The target, a DUF2442 domain-containing protein from Clostridium perfringens: MSHIFLGVAPLDGYLLKFYLNSGGFALLDMKPFLEQGDFIILKDLKLFKTVKLDELQGIEWDSVNLSLSRDTIIANMY

The starting antibody Fv, numbered sequentially along each chain: VH: EVQLQQSGAELVKPGASVKISCKASGYTKTRPPMNWVKQSRGKSLEWIGYIIADTGDTNYNQRFKGKATLTVDKSSSTAYIQLNSLTSEDSAVYYCARNYHWDHMIMYYWGQGTSVTVSS VL: DIVMTQTTSSLSASLGDRVTISCRASQDVGYKLNWYQQKPDGTVKLLLYYYDLLASGVPSRFSGSGSGTDYSLTISNLEPEDIATYYCQQDFGSPVTFGGGTKLEIK

The two are predicted to dock like this:
């Protein structure tokens, strides 16, 4: 059975915390992504903190038209 | 609400060309690929290729190189497929379909389809 | 190309039935398997993605299962609105490819 993300919360140090349907959580370190292309804009903490889950179990920063798919999150989270 | 509205049905002669439009509305993202998919009568779906509106970059299924040309007009949020040198094998319904994310091929938004009939 | 095979091209069932539609890939697709519903009027919708995740608004009577090369779509408690053709699609390799479709009719 696939993990289902119930929520995402930004943490200090450009970390994202994902709440799992299993009752635990997972972390994604966004720092490697912030060195890449258009994601550099998310170094602005006001923008970074606008992260939310989207309709296909990914995350988005809608005001700046950025997103990461569920596949990318799963591949990089710990 | 995101909508993909395709141009109307086409009846064309062999050897001609046709250009189908797919206008996006209610949609703010321009990075996810816009795909084109062919469905011949009574057959499965075939992926033709995609175009990325932001860059104009295309990726074609090798089977459709030379047959199909994908373009985009960013100012009107409209994608196009042009089909050249039409034969009866090109008679089909053509769909535009847009991925939800830039880094996968999950086609979330679909146009209504455009019927192309090539008659001799 | 990765060949997607739906061996059952059409199937009839009664309202309230539970049906299972199979899809086999010519190689391991690593759960990157999506399902689409095409209504008789030609309308296409995403049903499931990543083999078992429901798209927004899809009723819970739809479910996905499988791994590796073998995947299935299950529809419980069939309703009249489920009359459609169902396609699997692999999202693992390029070009993306679809199964041949399974047409579901209510008898």
């Amino acid at each position: 059975m696939s993990h289902i993300f119930l929520g995402v919360a930004p943490l200090d140090g450009y970390l994202l915390k994902f709440y799992l349907n299993s009752g635990g959580f997972a972390l994604l370190d966004m720092k490697p992504f912030l060195e890449q292309g258009d994601f550099i804009i998310l170094k602005d903490l006001k923008l970074f903190k606008t992260v939310k889950l989207d309709e296909l179990q990914g995350i988005e920063w809608d005001s700046v038209n950025l997103s990461l798919s569920r596949d990318t999150i799963i591949a990089n989270m710990y | 609400e995101v909508q993909l509205q395709q141009s109307g049905a086409e009846l064309v002669k062999p050897g001609a060309s046709v250009k189908i439009s797919c206008k996006a509305s209610g949609y703010t993202k321009t990075r996810p690929p816009m795909n084109w998919v062919k469905q011949s009568r009574g057959k499965s779906l075939e992926w033709i290729g995609y175009i990325i509106a932001d860059t104009g970059d295309t990726n074609y299924n090798q089977r459709f190189k030379g047959k199909a040309t994908l373009t985009v007009d960013k100012s009107s949020s409209t994608a196009y497929i042009q089909l050249n040198s039409l034969t009866s094998e090109d008679s089909a319904v053509y769909y535009c379909a847009r991925n939800y994310h830039w880094d996968h091929m999950i086609m979330y938004y679909w146009g209504q389809g455009t019927s192309v009939t090539v008659s001799s | 190309d990765i060949v997607m095979t739906q061996t059952t091209s059409s199937l009839s069932a009664s309202l309230g039935d539970r049906v299972t539609i199979s899809c086999r890939a010519s190689q391991d697709v690593g759960y990157k398997l999506n399902w689409y519903q095409q209504k008789p009027d030609g309308t296409v919708k995403l049903l499931l993605y990543y083999y078992d995740l429901l798209a927004s608004g899809v009723p819970s009577r739809f479910s996905g299962s499988g791994s590796g090369t073998d995947y299935s779509l299950t529809i419980s408690n069939l309703e009249p609105e489920d009359i459609a053709t169902y396609y699997c699609q692999q999202d693992f390799g390029s070009p993306v490819t679809f199964g041949g479709g399974t047409k579901l009719e209510i008898k």

The site centers on two stretches of the target, Asp54 to Glu60 and Asn65 to Thr72, flanked by Asp38 and the N-terminus. CDR-H3 lies against Asp54, Glu55, Leu56, Ser69 and Thr72, while CDR-H1 reaches Asp38, Glu60 and Asn65. The light chain meets Ser2, Leu56, Gln57, Arg70 and Asp71.

Every effect described here reflects how a predicted interface is rated, so structures and outcomes are computed, not measured. Each mutant is made from and compared with the working design, the best so far.

## Mutant 1: Tyr108Ser and Asp52Arg

Heavy-chain Tyr108Ser replaces a ring that rests on target Leu56 and hydrogen-bonds to Glu55. Light-chain Asp52Arg replaces a hydrogen-bond partner of target Ser2. The pair is predicted to bind more weakly. No reliable pose emerges, and either lost interaction could be responsible.

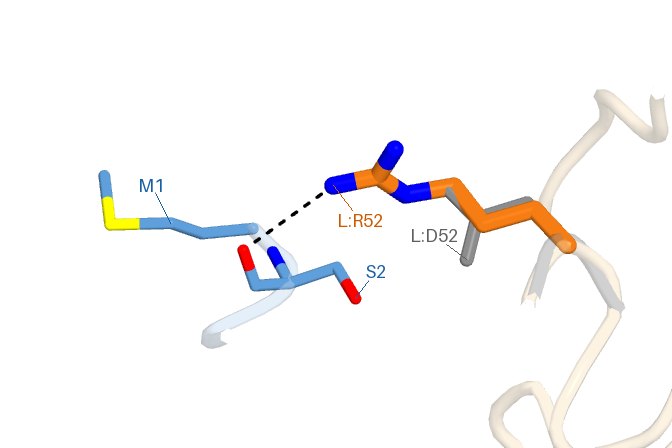
Light-chain Asp52Arg beside target Met1 and Ser2, with the old side chain gray, the new one orange and the target blue. Here and below, any dashes link polar atoms that lie close in one sampled model; the text goes by what most predictions agree on, which may be fewer bonds.

## Mutant 2: Tyr108Val and Lys32Pro

Heavy-chain Tyr108Val changes the same tyrosine, and light-chain Lys32Pro removes a salt bridge to target Asp71. This mutant underperforms in silico, and its placement is uncertain. Valine may be too short to reach Leu56, though proline could also distort CDR-L1.

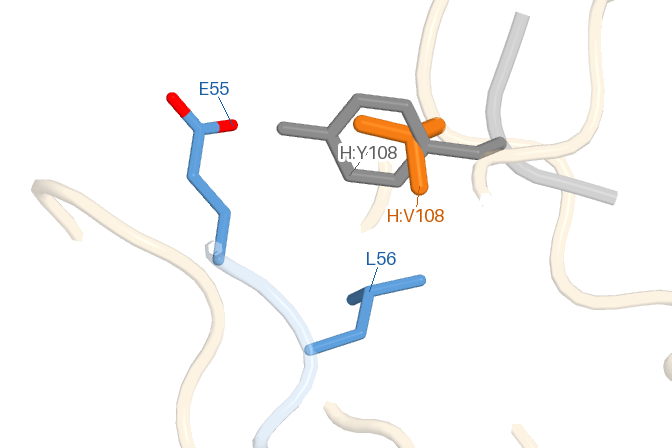
Heavy-chain Tyr108Val near target Glu55 and Leu56.

## Mutant 3: Tyr108Gly

Heavy-chain Tyr108Gly, made alone, removes the side chain facing target Glu55 and Leu56. Predicted binding is far weaker, with no dependable pose. The position probably needs a side chain that reaches those residues, although glycine may also loosen the loop.

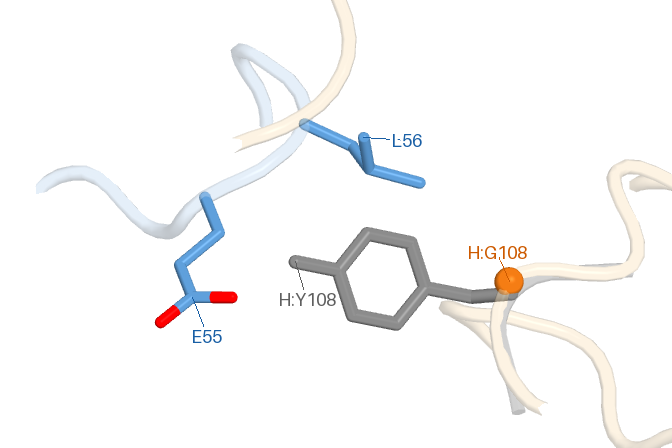
Heavy-chain Tyr108Gly laid onto the earlier pose, with target Glu55 and Leu56.

## Mutant 4: around CDR-L2

The light chain takes Tyr49Ser, Asp52Glu, Leu53Val and Ser56Phe. On the target, Tyr49 lies against Leu56 and Gln57, Asp52 bonds to Ser2, Leu53 touches Ser2 and Arg70, and Ser56 grazes Glu55. The set is expected to reduce affinity. The pose is unresolved, but shrinking two packing residues is a plausible cause.

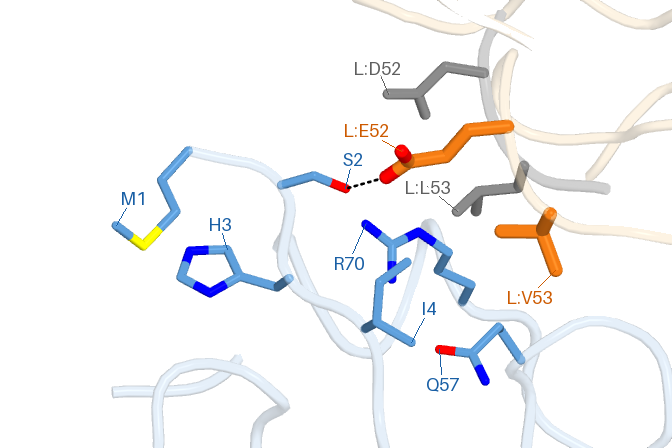
Light-chain Leu53Val and Asp52Glu near target Ser2, Ile4, Gln57 and Arg70.

## Mutant 5: His104Ser

Heavy-chain His104Ser replaces a ring that only brushes target Leu56 and Ser69. It is predicted to bind more tightly and becomes the working design. Serine itself makes little contact, but heavy-chain Arg31 gains target Leu66 and the Asn65 backbone, and heavy-chain His101 now packs against target Asp54. Less bulk may let the loops settle closer.

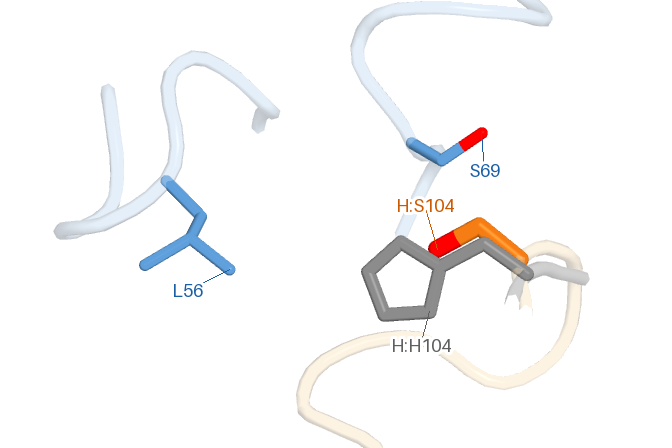
Heavy-chain His104Ser with target Leu56 and Ser69.

## Mutant 6: Ser104Asp and Tyr50Pro

Heavy-chain Ser104Asp alters a faint contact with target Ser69, while light-chain Tyr50Pro removes a ring from target Arg70. The combination is predicted to be neutral and is not kept. Aspartate presses against Ser69, proline only skims Ser2 and Arg70, and light-chain Leu53 picks up target Ile4. Gains and losses may cancel.

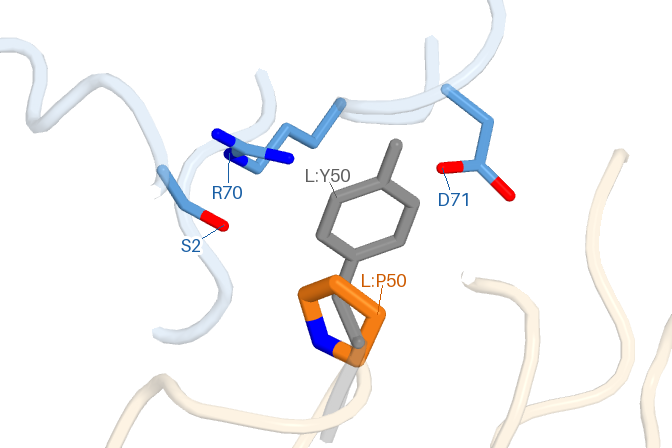
Light-chain Tyr50Pro near target Ser2, Arg70 and Asp71.

## Mutant 7: swaps in three loops

Heavy-chain Arg31Leu, His101Val and Asp103Asn accompany light-chain Tyr51Arg. Arg31 forms a salt bridge with target Asp38, His101 hydrogen-bonds to Asp54, Asp103 bonds to Ser69 and Thr72, and Tyr51 grazes the N-terminus. The mutant scores far below the working design and cannot be placed confidently. Disturbing several polar contacts at once is the likely cost.

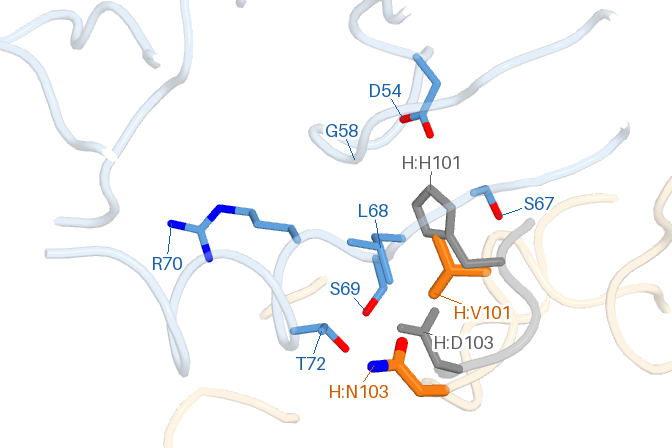
Heavy-chain His101Val and Asp103Asn laid onto the earlier pose, with target Asp54, Leu68, Ser69 and Thr72.

## Mutant 8: Tyr100Arg and Asp103Leu

Heavy-chain Tyr100Arg replaces a ring spanning target Asp54, Glu55 and Leu56. Heavy-chain Asp103Leu replaces the partner of target Ser69 and Thr72. Together they are predicted to be strongly deleterious, leaving no trustworthy pose. Leucine's side chain cannot hydrogen-bond, and arginine may pack less well than tyrosine despite its acidic neighbors.

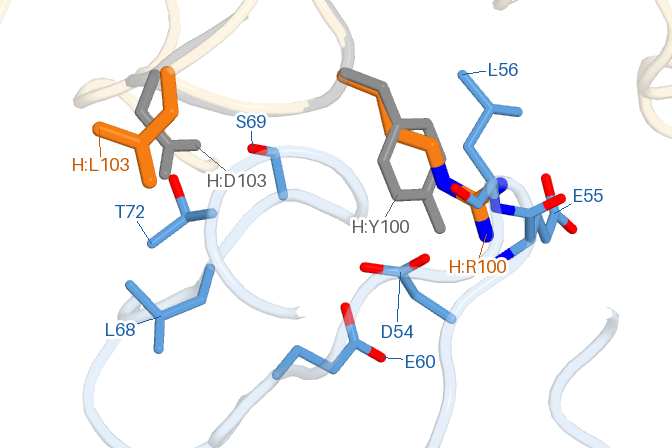
Heavy-chain Asp103Leu and Tyr100Arg laid onto the earlier pose, with target Asp54, Glu55, Leu56, Ser69 and Thr72.

## Mutant 9: Trp102Val and Asp52Trp

Heavy-chain Trp102Val replaces a residue touching target Phe39 and the Ser67 backbone, and light-chain Asp52Trp changes the partner of target Ser2. Predicted affinity falls. Valine makes no lasting contact, while the new tryptophan lies against Ser2 and Ile4 without the hydrogen bond. That packing apparently fails to offset the losses.

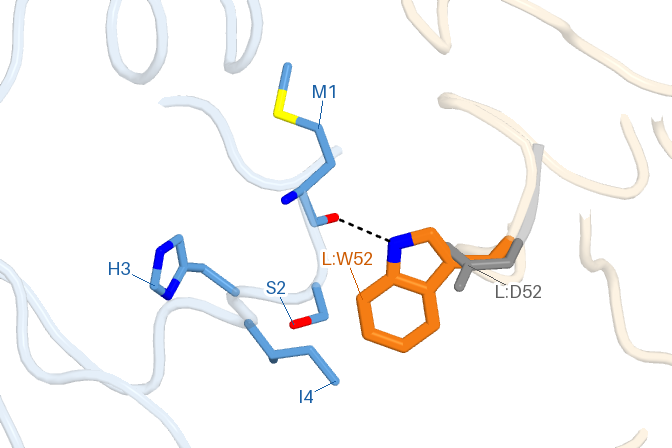
Light-chain Asp52Trp beside target Met1, Ser2, His3 and Ile4.

## Mutant 10: CDR-H1 and CDR-L3

Heavy-chain Thr28Val, Lys29Arg and Thr30Ile come with light-chain Asp91Gly. Thr28 grazes target Asn65, Thr30 hydrogen-bonds to it, Lys29 pairs with Glu60, and Asp91 sits near the like-charged Asp71. The mutant outperforms in silico, and all four swaps are carried forward.

Arg29 bridges both target Asp54 and Glu60, while Val28, Ile30 and Gly91 touch little or nothing. Target Asp71 loses an acidic neighbor and gains heavy-chain Ser104 and light-chain Tyr50 as partners. Better charge matching probably helps, though no single swap can be credited.

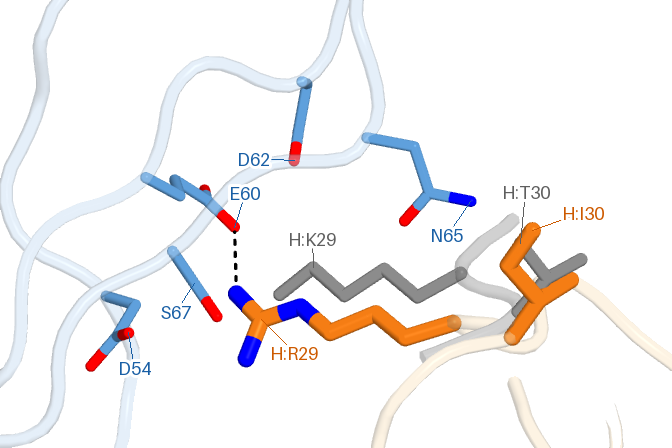
Heavy-chain Lys29Arg and Thr30Ile near target Asp54, Glu60 and Asn65.

## Mutant 11: Gly93Ser

Light-chain Gly93Ser changes a CDR-L3 position with no regular target contact. It scores level with the working design and is left behind. Serine stays clear of the target too, which probably explains the tie.

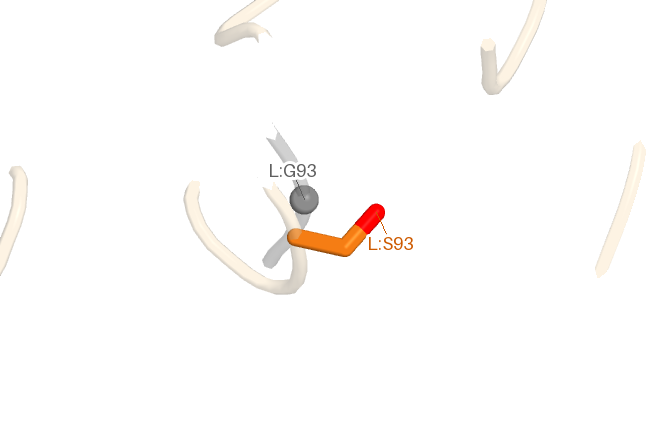
Light-chain Gly93Ser, with no target residue close enough to draw.

## Mutant 12: Trp102Pro and Tyr108Lys

Heavy-chain Trp102Pro replaces a residue touching target Phe39, Ser67 and Leu68. Heavy-chain Tyr108Lys replaces the ring facing Glu55 and Leu56. The pair is expected to enhance affinity, and both swaps stay.

Proline only brushes Ser67, while lysine keeps the Leu56 contact. Unlike glycine, serine or valine, lysine offers a long carbon chain, and its charge suits this acidic region. Proline may also stiffen the loop, so the credit cannot be divided.

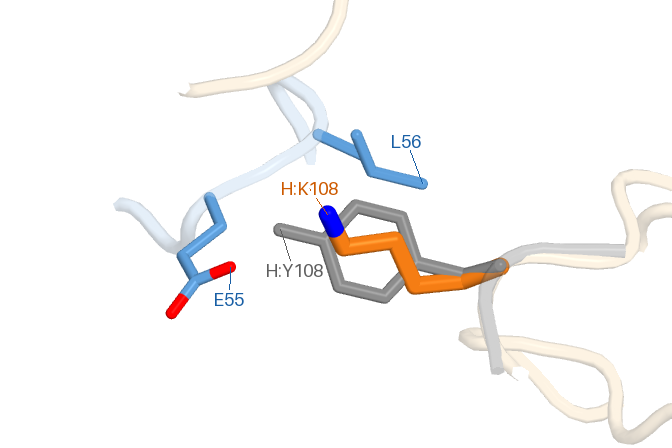
Heavy-chain Tyr108Lys with target Glu55 and Leu56.

## Mutant 13: Asp52Leu

Light-chain Asp52Leu, on its own, replaces the carboxylate bonded to the side chain and backbone of target Ser2. It is predicted to bind much more weakly. Leucine hardly reaches Ser2, light-chain Leu53 loses it too, and heavy-chain Tyr100 gives up its bond to the target's Glu55 backbone. The short, acidic side chain seems to anchor this edge of the interface.

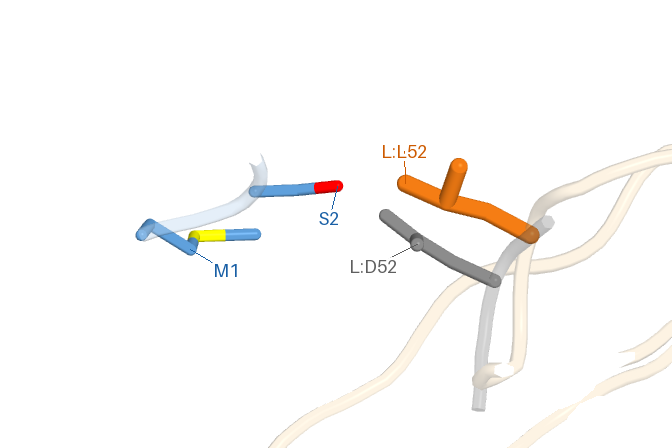
Light-chain Asp52Leu beside target Met1 and Ser2.

## Mutant 14: Arg29Tyr

Heavy-chain Arg29Tyr replaces the residue bridging target Asp54 and Glu60. The mutant scores below the working design. Tyrosine hydrogen-bonds to target Asp62 and leans on Asn65, but a neutral ring seems a poor substitute for a positive charge between carboxylates.

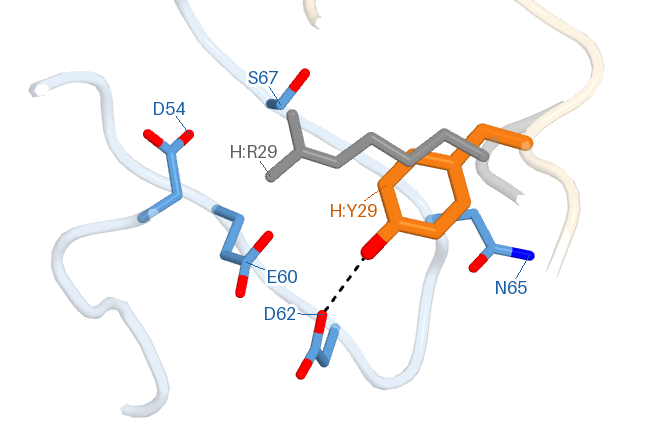
Heavy-chain Arg29Tyr among target Asp54, Glu60, Asp62 and Asn65.

## Mutant 15: the light-chain face

The light chain takes Lys32Tyr, Tyr49Glu, Tyr51Gln and Leu53Thr. The old residues meet, in order, target Asp71, Leu56 and Gln57, the Met1 backbone, and Ser2 and Arg70. This set underperforms severely in silico, with no clear pose. Lost packing and added negative charge against an acidic surface may both contribute.

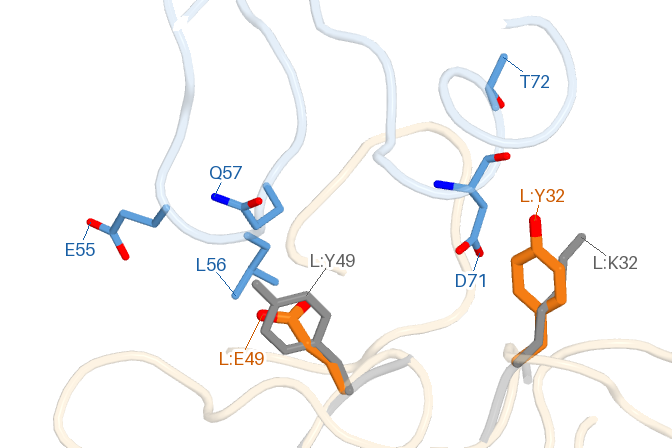
Light-chain Lys32Tyr and Tyr49Glu laid onto the earlier pose, with target Glu55, Leu56, Gln57 and Asp71.

## Mutant 16: Ala53Pro

Heavy-chain Ala53Pro changes a CDR-H2 residue that stays off the target. The swap is predicted to be beneficial and joins the working design. Proline makes no steady contact either, but heavy-chain Asp54 no longer sits close to target Asp38. Reshaping the loop may ease that repulsion.

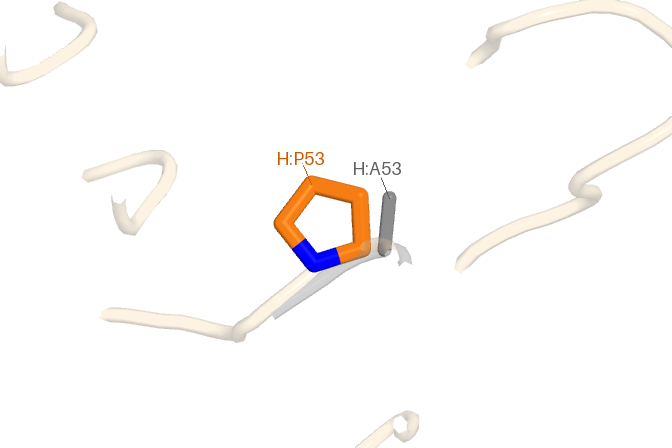
Heavy-chain Ala53Pro, with no target residue within drawing range.

## Mutant 17: Val29Ile and Tyr51Ala

Light-chain Val29Ile changes a residue away from the target, and light-chain Tyr51Ala replaces one bonded to the target's Met1 backbone. Weaker binding is predicted. Neither new residue holds a contact, and light-chain Leu53 loses target Ser2. A looser grip on the N-terminus is the likely reason.

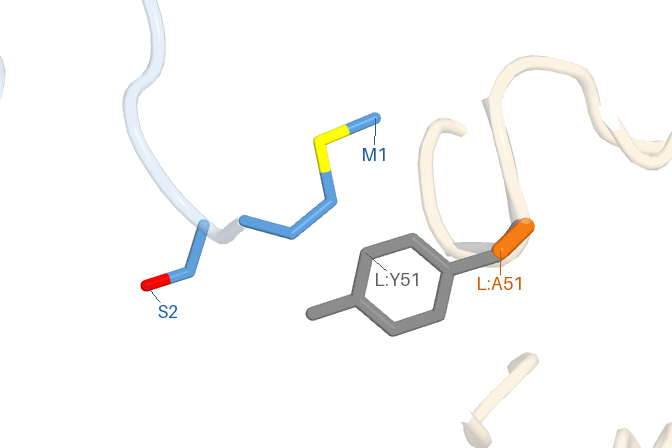
Light-chain Tyr51Ala near target Met1 and Ser2.

## Mutant 18: CDR-H3 and CDR-L2

Heavy-chain Asp103Tyr comes with light-chain Tyr50Trp, Tyr51Asn and Asp52Leu. The old residues meet, in order, target Ser69 and Thr72, Arg70 and Asp71, Met1, and Ser2. Affinity is expected to drop sharply, and the pose is uncertain. Asp52Leu was costly alone, so this says little about the other swaps.

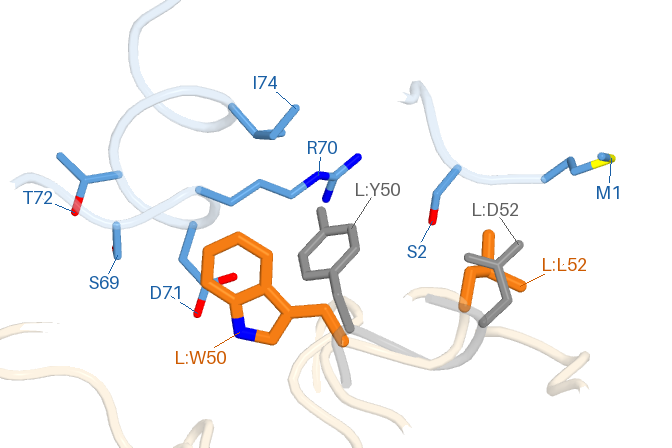
Light-chain Tyr50Trp and Asp52Leu laid onto the earlier pose, with target Met1, Ser2, Arg70 and Asp71.

## The resulting design

The best design overall is mutant 16: VH: EVQLQQSGAELVKPGASVKISCKASGYVRIRPPMNWVKQSRGKSLEWIGYIIPDTGDTNYNQRFKGKATLTVDKSSSTAYIQLNSLTSEDSAVYYCARNYHPDSMIMKYWGQGTSVTVSS VL: DIVMTQTTSSLSASLGDRVTISCRASQDVGYKLNWYQQKPDGTVKLLLYYYDLLASGVPSRFSGSGSGTDYSLTISNLEPEDIATYYCQQGFGSPVTFGGGTKLEIK

It carries heavy-chain Thr28Val, Lys29Arg, Thr30Ile, Ala53Pro, Trp102Pro, His104Ser and Tyr108Lys, plus light-chain Asp91Gly. It scores far above the start, with a confidently modelled interface in which heavy-chain Lys108 also forms a salt bridge to target Glu55.

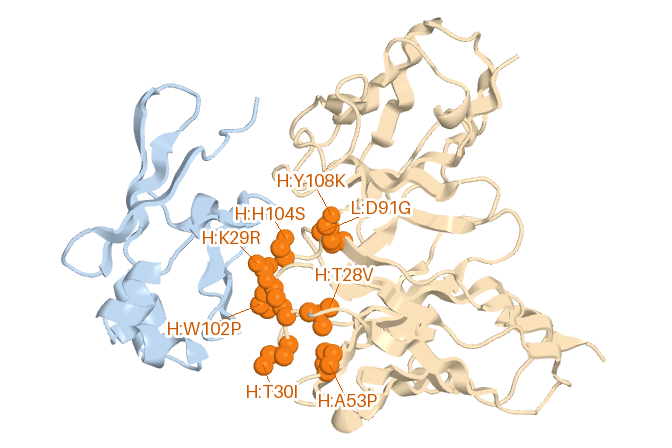
The final complex, with the target pale blue, the binder pale orange and the changed side chains as orange spheres.

The predictions favor positive charges facing the target's acids: heavy-chain Arg29 at Asp54 and Glu60, Arg31 at Asp38, and Lys108 at Glu55. Target Leu56 appears to need long or aromatic side chains, supplied by heavy-chain Tyr100, Ile106 and Lys108 and light-chain Tyr49. Heavy-chain 104 does well with a small polar residue.

They also favor keeping the hydrogen bonds from light-chain Asp52 and Tyr51 to the target's N-terminus, and from heavy-chain His101 and Asp103 to target Asp54, Ser69 and Thr72. Of these, only Asp52 was tested alone. The predictions argue against short residues at heavy-chain 108, hydrophobic ones at light-chain 52, loss of the charge at heavy-chain 29 and, more tentatively, unpaired acids near target Asp38 and Asp71.